Biochemist: What surface does the binder cover on this target?

Structural biologist: The target is a polymerase beta nucleotidyltransferase domain-containing protein from Saganbacteria. Our 63-residue minibinder spans a cluster of aspartates, hydrophobic strand residues, and a tryptophan-bearing loop with its neighboring helices. Every structure and binding effect we discuss is computed, not measured.

Biochemist: The target sequence is MFKRKLKMVTKEKADKVVDEIKKAVEPDEIYLFGSYVSGQTKENSDLDICIIKNDVKDKHQLLLKAKKSLINIGLPIDMLLFSKEGFTRRQNIWGSVQYEIFHKGRKVYGK

The starting binder, our first parent, is VPPLFPEEMIKSEEDILGALYRLIGVVREHGSVAAIPEEDLRAARRYSRRTPRARRLFRRIVN

Predicted complex (target, then binder):
């Protein structure tokens, strides 16, 4: 029972993840998408996150820093990172991941 | 009607991920991987082998 609750994506855990990413990455925007946003989370459901940040010199290192800041939250987390222009350019292209995030996701931080 | 896994549009990992997330959505909406046409599932399997992230997403579709 206790172990099962630790693996659920709750609003409290999602809020904590967002706060940690804001500190580690200093993003311009954050979207949540996938199963958390579709309204039903199950045990072991991933939390799907899109980070929008301009002027990233090393995308891999920034994502690694973010992943390290989340290591103790106990959720499987998938993260994507785009510049604002890169995201906007494709957000209305059917079949793109940016389309899925923009139209089916939820912006939880940023303008 | 375009395919759910549109191989002709795949130019990068981001396109593979978009298609895989869409297939995850189809399975959730219909409750079964059987809702995915066989051709789309085969293409998803082939393209998902290219990166660890894509492989993980494909496992979400079939499990």
């Amino acid at each position: 029972m206790f172990k099962r609750k630790l693996k659920m994506v709750t609003k409290e855990k999602a809020d904590k993840v967002v706060d940690e990413i804001k500190k580690a990455v200093e993003p311009d925007e954050i979207y949540l998408f996938g199963s958390y946003v579709s309204g039903q989370t199950k045990e072991n459901s991933d939390l799907d996150i899109c980070i929008i940040k301009n002027d990233v010199k090393d995308k891999h290192q920034l994502l690694l820093k973010a992943k390290k800041s989340l290591i103790n939250i106990g959720l499987p987390i998938d993260m994507l990172l785009f510049s604002k222009e890169g995201f906007t350019r494709r957000q209305n292209i059917w079949g793109s991941v940016q389309y899925e995030i923009f139209h089916k996701g939820r912006k939880v931080y940023g303008k | 009607v375009p395919p759910l896994f549109p191989e002709e549009m795949i130019k990068s990992e981001e396109d593979i991920l978009g298609a895989l997330y869409r297939l995850i959505g189809v399975v959730r909406e219909h409750g079964s991987v059987a809702a995915i046409p066989e051709e789309d599932l085969r293409a998803a399997r082939r393209y998902s082998r290219r990166t660890p992230r894509a492989r993980r997403l494909f496992r979400r579709i079939v499990n």

What does the binder mutation R56H do?

Structural biologist: It is predicted to be harmless, and the parent stays. In helix 3, R56 forms a salt bridge with target D78, and histidine substitutes a hydrogen bond. A polar partner for that carboxylate seems sufficient.

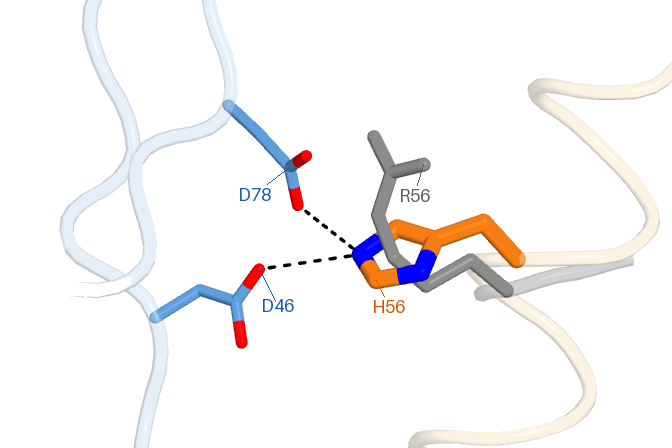
R56H near target D46 and D78, with the old side chain gray, the new one orange and target residues blue. Throughout, dashed lines are the polar contacts of just the one model drawn; the text counts only contacts that most of the models share.

Biochemist: What about A19M, in helix 1?

Structural biologist: Predicted binding is about the same, so we keep alanine. It only grazes target G95, whereas methionine rests against it and the two backbones hydrogen-bond. Binder P6 also meets target W94, and binder E14 meets target V97, without evident benefit.

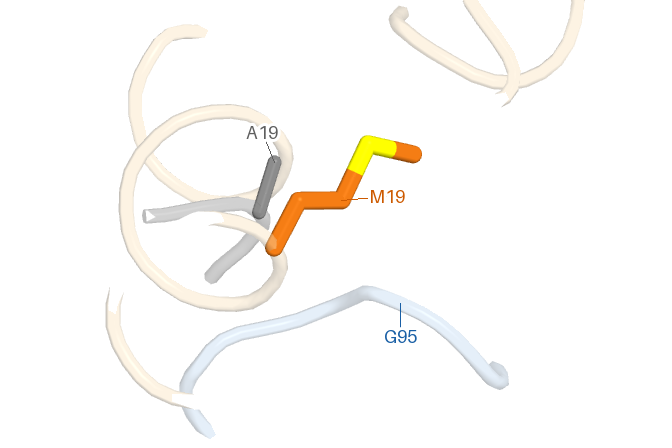
A19M beside target G95.

Biochemist: And P52A, in helix 3?

Structural biologist: This is predicted to be harmless, and is not adopted. Neither residue keeps up a contact with the target, which probably explains the tolerance. Elsewhere, binder R28 slips off target S35.

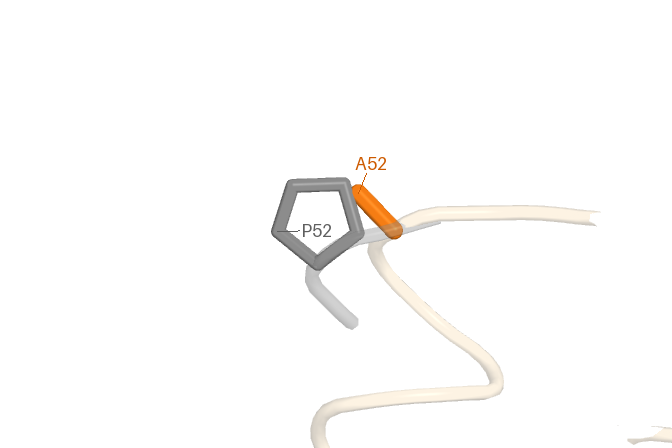
P52A, with no target residue near enough to draw.

Biochemist: How does R28T fare?

Structural biologist: It is predicted to improve binding, and this design becomes the parent. In helix 1, arginine lies against target S35 and hydrogen-bonds to the Q40 backbone. Threonine gives up that bond but nestles against S35, S38 and Q40. A short side chain may fit these small and polar residues better than a long, flexible one.

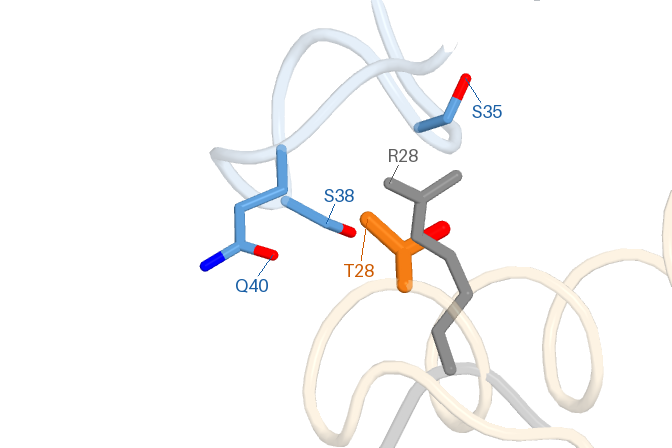
R28T with target S35, S38 and Q40.

Biochemist: What happens with R60P?

Structural biologist: It is predicted to impair binding severely, so we discard it. From helix 3, R60 touches target D46 and forms salt bridges with D48 and D78. The variant cannot be placed reliably on the target. Proline removes the charge and may also distort the helix, and this design cannot separate those effects.

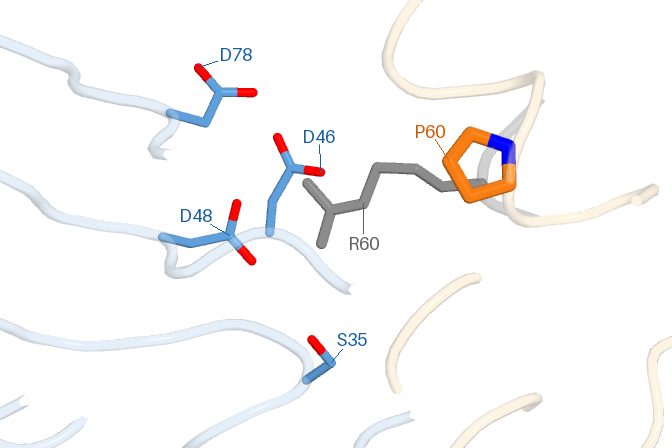
R60P laid onto the parent's pose, with target S35, D46, D48 and D78.

Biochemist: And L17Q, in helix 1?

Structural biologist: That is predicted to be harmful, and leucine stays. L17 lightly brushes target L80 and V97, while glutamine brushes only L80. Binder Y21 also loses its contact with target D48, and binder R53 with target L80. A polar amide probably suits this hydrophobic patch poorly and unsettles its neighbors.

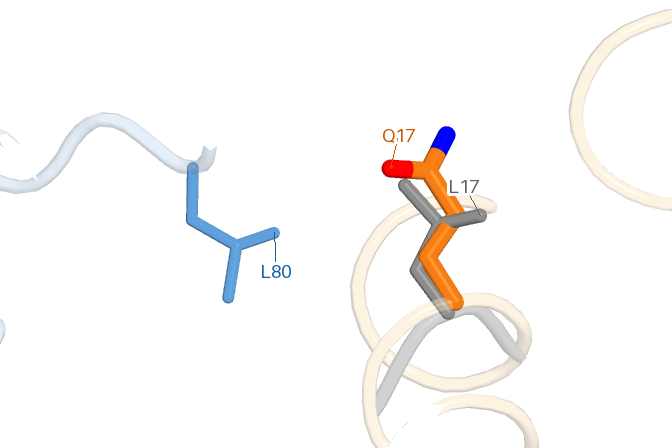
L17Q near target L80, with the old binder laid onto the new pose.

Biochemist: What does D15E do, in the same helix?

Structural biologist: It is predicted to be harmless, with no gain to carry forward. Both acids form a salt bridge with target R90, so the extra length appears tolerable. Binder E14 picks up contacts with target R90 and the V97 backbone, to no clear effect.

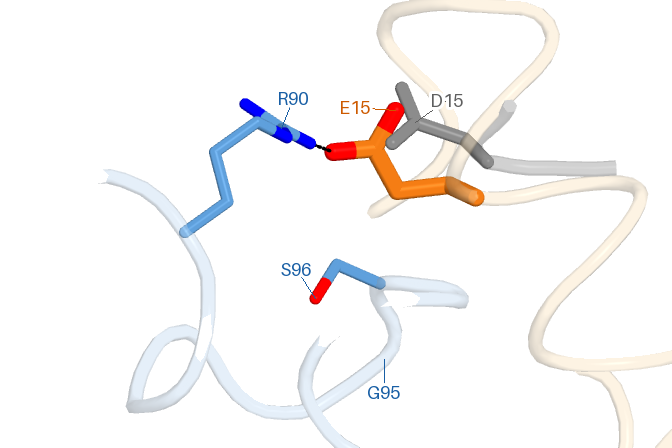
D15E with target R90, G95 and S96.

Biochemist: And R22S?

Structural biologist: The prediction is that it greatly impairs binding, and it is dropped. R22 reaches from helix 1 to lie against target W94 and E100, forming a salt bridge with the latter. The serine design has no dependable modelled position, plausibly because serine offers neither the reach nor the charge.

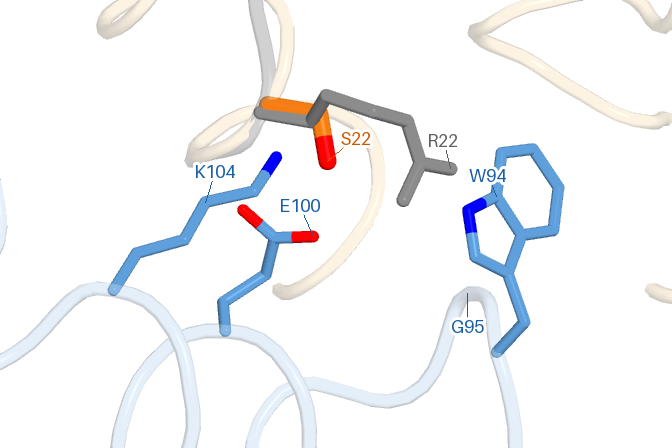
R22S laid onto the parent's pose, with target W94, G95, E100 and K104.

Biochemist: How about G18Q?

Structural biologist: It is predicted to be very harmful, so glycine remains. At G18, helix 1 skims target G95, S96, V97 and E100. With glutamine, the arrangement of the complex becomes uncertain. I infer that the helix passes too close here to leave room for so large a side chain.

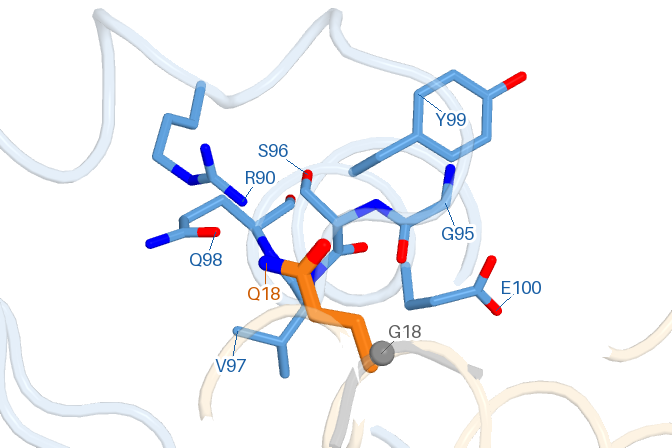
G18Q laid onto the parent's pose, with target R90 and G95 through E100.

Biochemist: What comes of E14D?

Structural biologist: This one is predicted to be helpful, and joins R28T in the parent. Glutamate, early in helix 1, has a salt bridge with target R90 and a hydrogen bond to Q98. Aspartate keeps both, sits against V97 and Q98, and makes a backbone-to-backbone hydrogen bond with V97. The shorter acid may let the helix settle closer, although binder P2 leaves target W94.

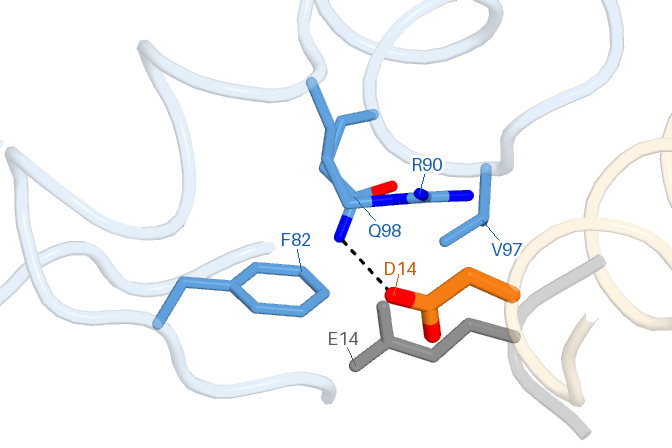
E14D with target F82, R90, V97 and Q98.

Biochemist: What if position 56 takes an acid, R56D?

Structural biologist: That is predicted to impair binding sharply, and is rejected. In this parent R56 only just reaches target D78, and aspartate makes no lasting contact, though binder P2 returns to target W94. Losing so light a touch hardly explains the result. Since histidine is tolerated, repulsion from the target's aspartates is the likelier cause.

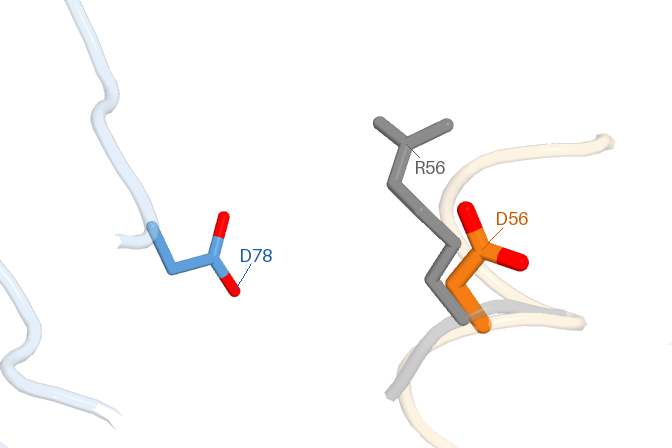
R56D near target D78.

Biochemist: And R60Q?

Structural biologist: Binding is predicted to be impaired, so arginine stays. Here R60 forms salt bridges with target D46, D48 and D78, while glutamine holds on to nothing. Binder Y21 gains target G34, and binder M9 loses target W94. Glutamine suits helices, so the missing charge probably matters in itself, with proline adding further damage.

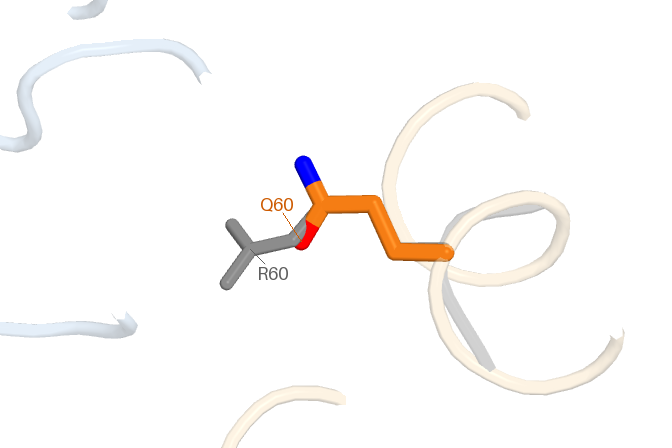
R60Q with the old binder laid onto the new pose and no target residue near enough to draw.

Biochemist: What about S12H, in the loop before helix 1?

Structural biologist: It is predicted to improve binding, giving a new parent with R28T, E14D and S12H. Serine scarcely reaches target R90, whereas histidine lies against it, perhaps because a flat ring offers arginine more surface. Other contacts shift too: binder Y21 trades target D48, hydrogen bond included, for L80, and binder R22 leaves target W94.

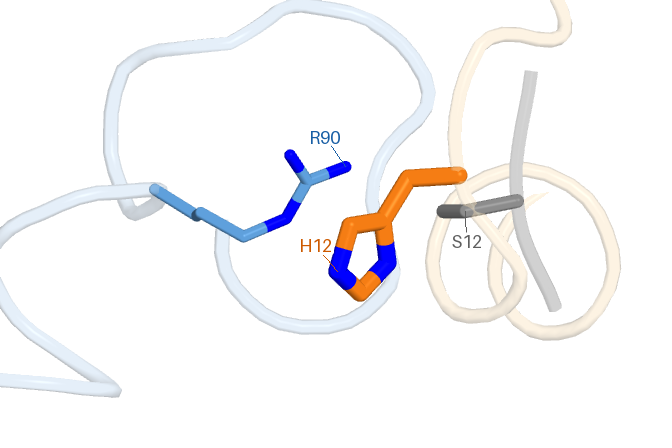
S12H beside target R90.

Biochemist: How does E29L turn out?

Structural biologist: It is predicted to be highly harmful, and we keep glutamate. E29, in helix 1, rests against target Q40, and the leucine design finds no trustworthy placement. A polar side chain may suit that glutamine better, but this modest contact does not explain so large an effect.

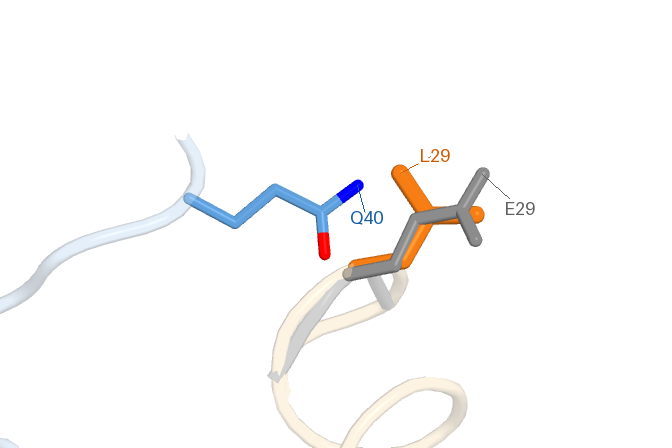
E29L laid onto the parent's pose, with target Q40.

Biochemist: And D15L?

Structural biologist: Leucine is predicted to impair binding greatly, so the parent stands. The salt bridge from D15 to target R90 gives way to contact with G95 and S96. Binder R22 gains target G95, but binder H12 loses R90. The new packing apparently cannot replace the hold on that arginine.

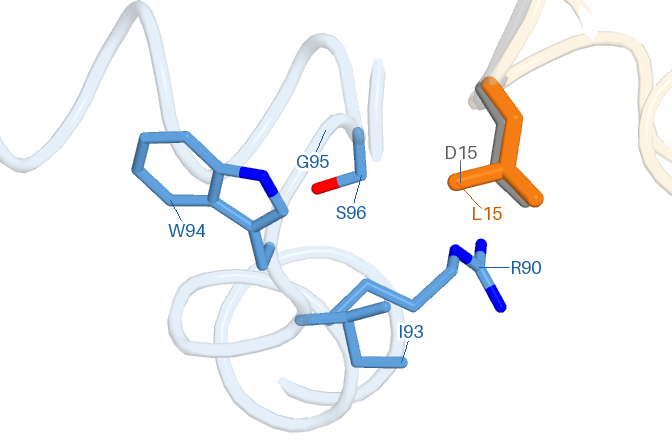
D15L with target R90 and I93 through S96.

Biochemist: What about a smaller side chain, D15V?

Structural biologist: It is predicted to be harmful, though less so than leucine, and is set aside. Valine also forfeits the salt bridge with target R90, and only brushes G95 and S96. With glutamate tolerated and both hydrophobic residues disfavored, negative charge seems to be what counts.

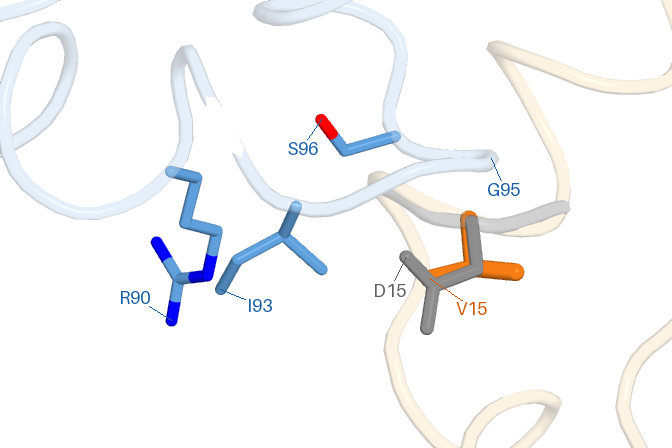
D15V with target R90, I93, G95 and S96.

Biochemist: And R22K?

Structural biologist: It is predicted to impair binding badly, and arginine is retained. Lysine preserves the contact and salt bridge with target E100, but loses arginine's hydrogen bond to the target G95 backbone. Charge alone therefore seems insufficient. Arginine's broad guanidinium group may engage E100 and the adjacent loop together, as neither lysine nor serine does.

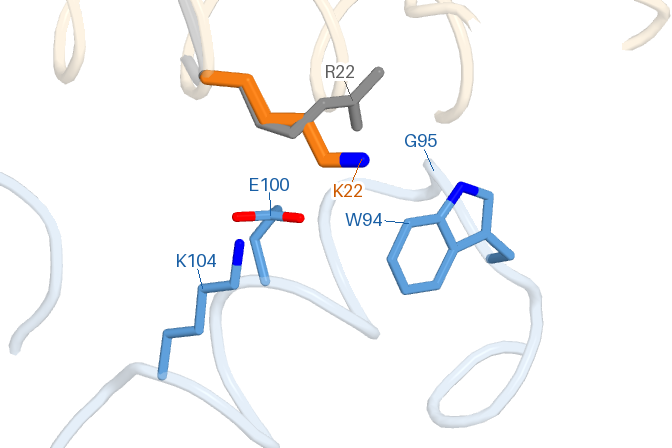
R22K with target W94, G95, E100 and K104.

Biochemist: Which design is best overall?

Structural biologist: The one carrying S12H, E14D and R28T. It is predicted to bind far better than the start, with a confidently modelled interface.

Its sequence is VPPLFPEEMIKHEDDILGALYRLIGVVTEHGSVAAIPEEDLRAARRYSRRTPRARRLFRRIVN

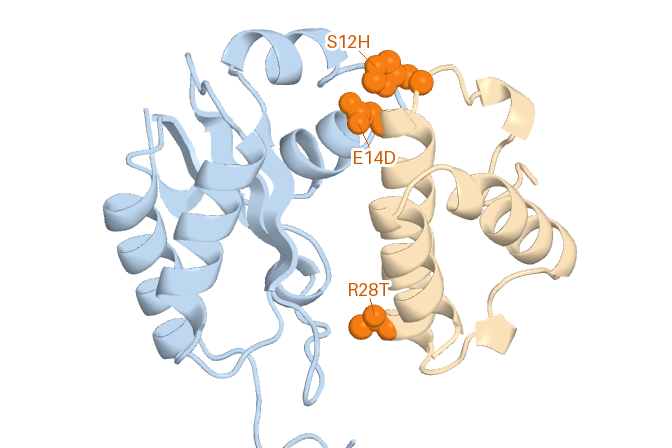
The final complex, with the target pale blue, the binder pale orange and the changed side chains as orange spheres.

Biochemist: So what does this target want from a binder?

Structural biologist: The predictions favor matching its charged patches. Binder R60 meets target D46, D48 and D78, supported at D78 by R53 and R56, where histidine is also tolerated at 56. Target R90 favors acids at binder 14 and 15, preferably aspartate at 14, with histidine at 12. Binder 22 favors arginine, linking target E100 and the G95 backbone.

Elsewhere they favor close fit: glycine at binder 18, hydrophobic L17 against target V97, and T28 and E29 beside target Q40. Binder Y21 covers target F33, L80 and V97, and binder P6 and M9 meet target W94, though those positions and R53 are untested.

The predictions argue against an acid at binder 56, losing the charge at 15 or 60, a polar amide at 17, bulk at 18, leucine at 29, and replacing R22, even with lysine.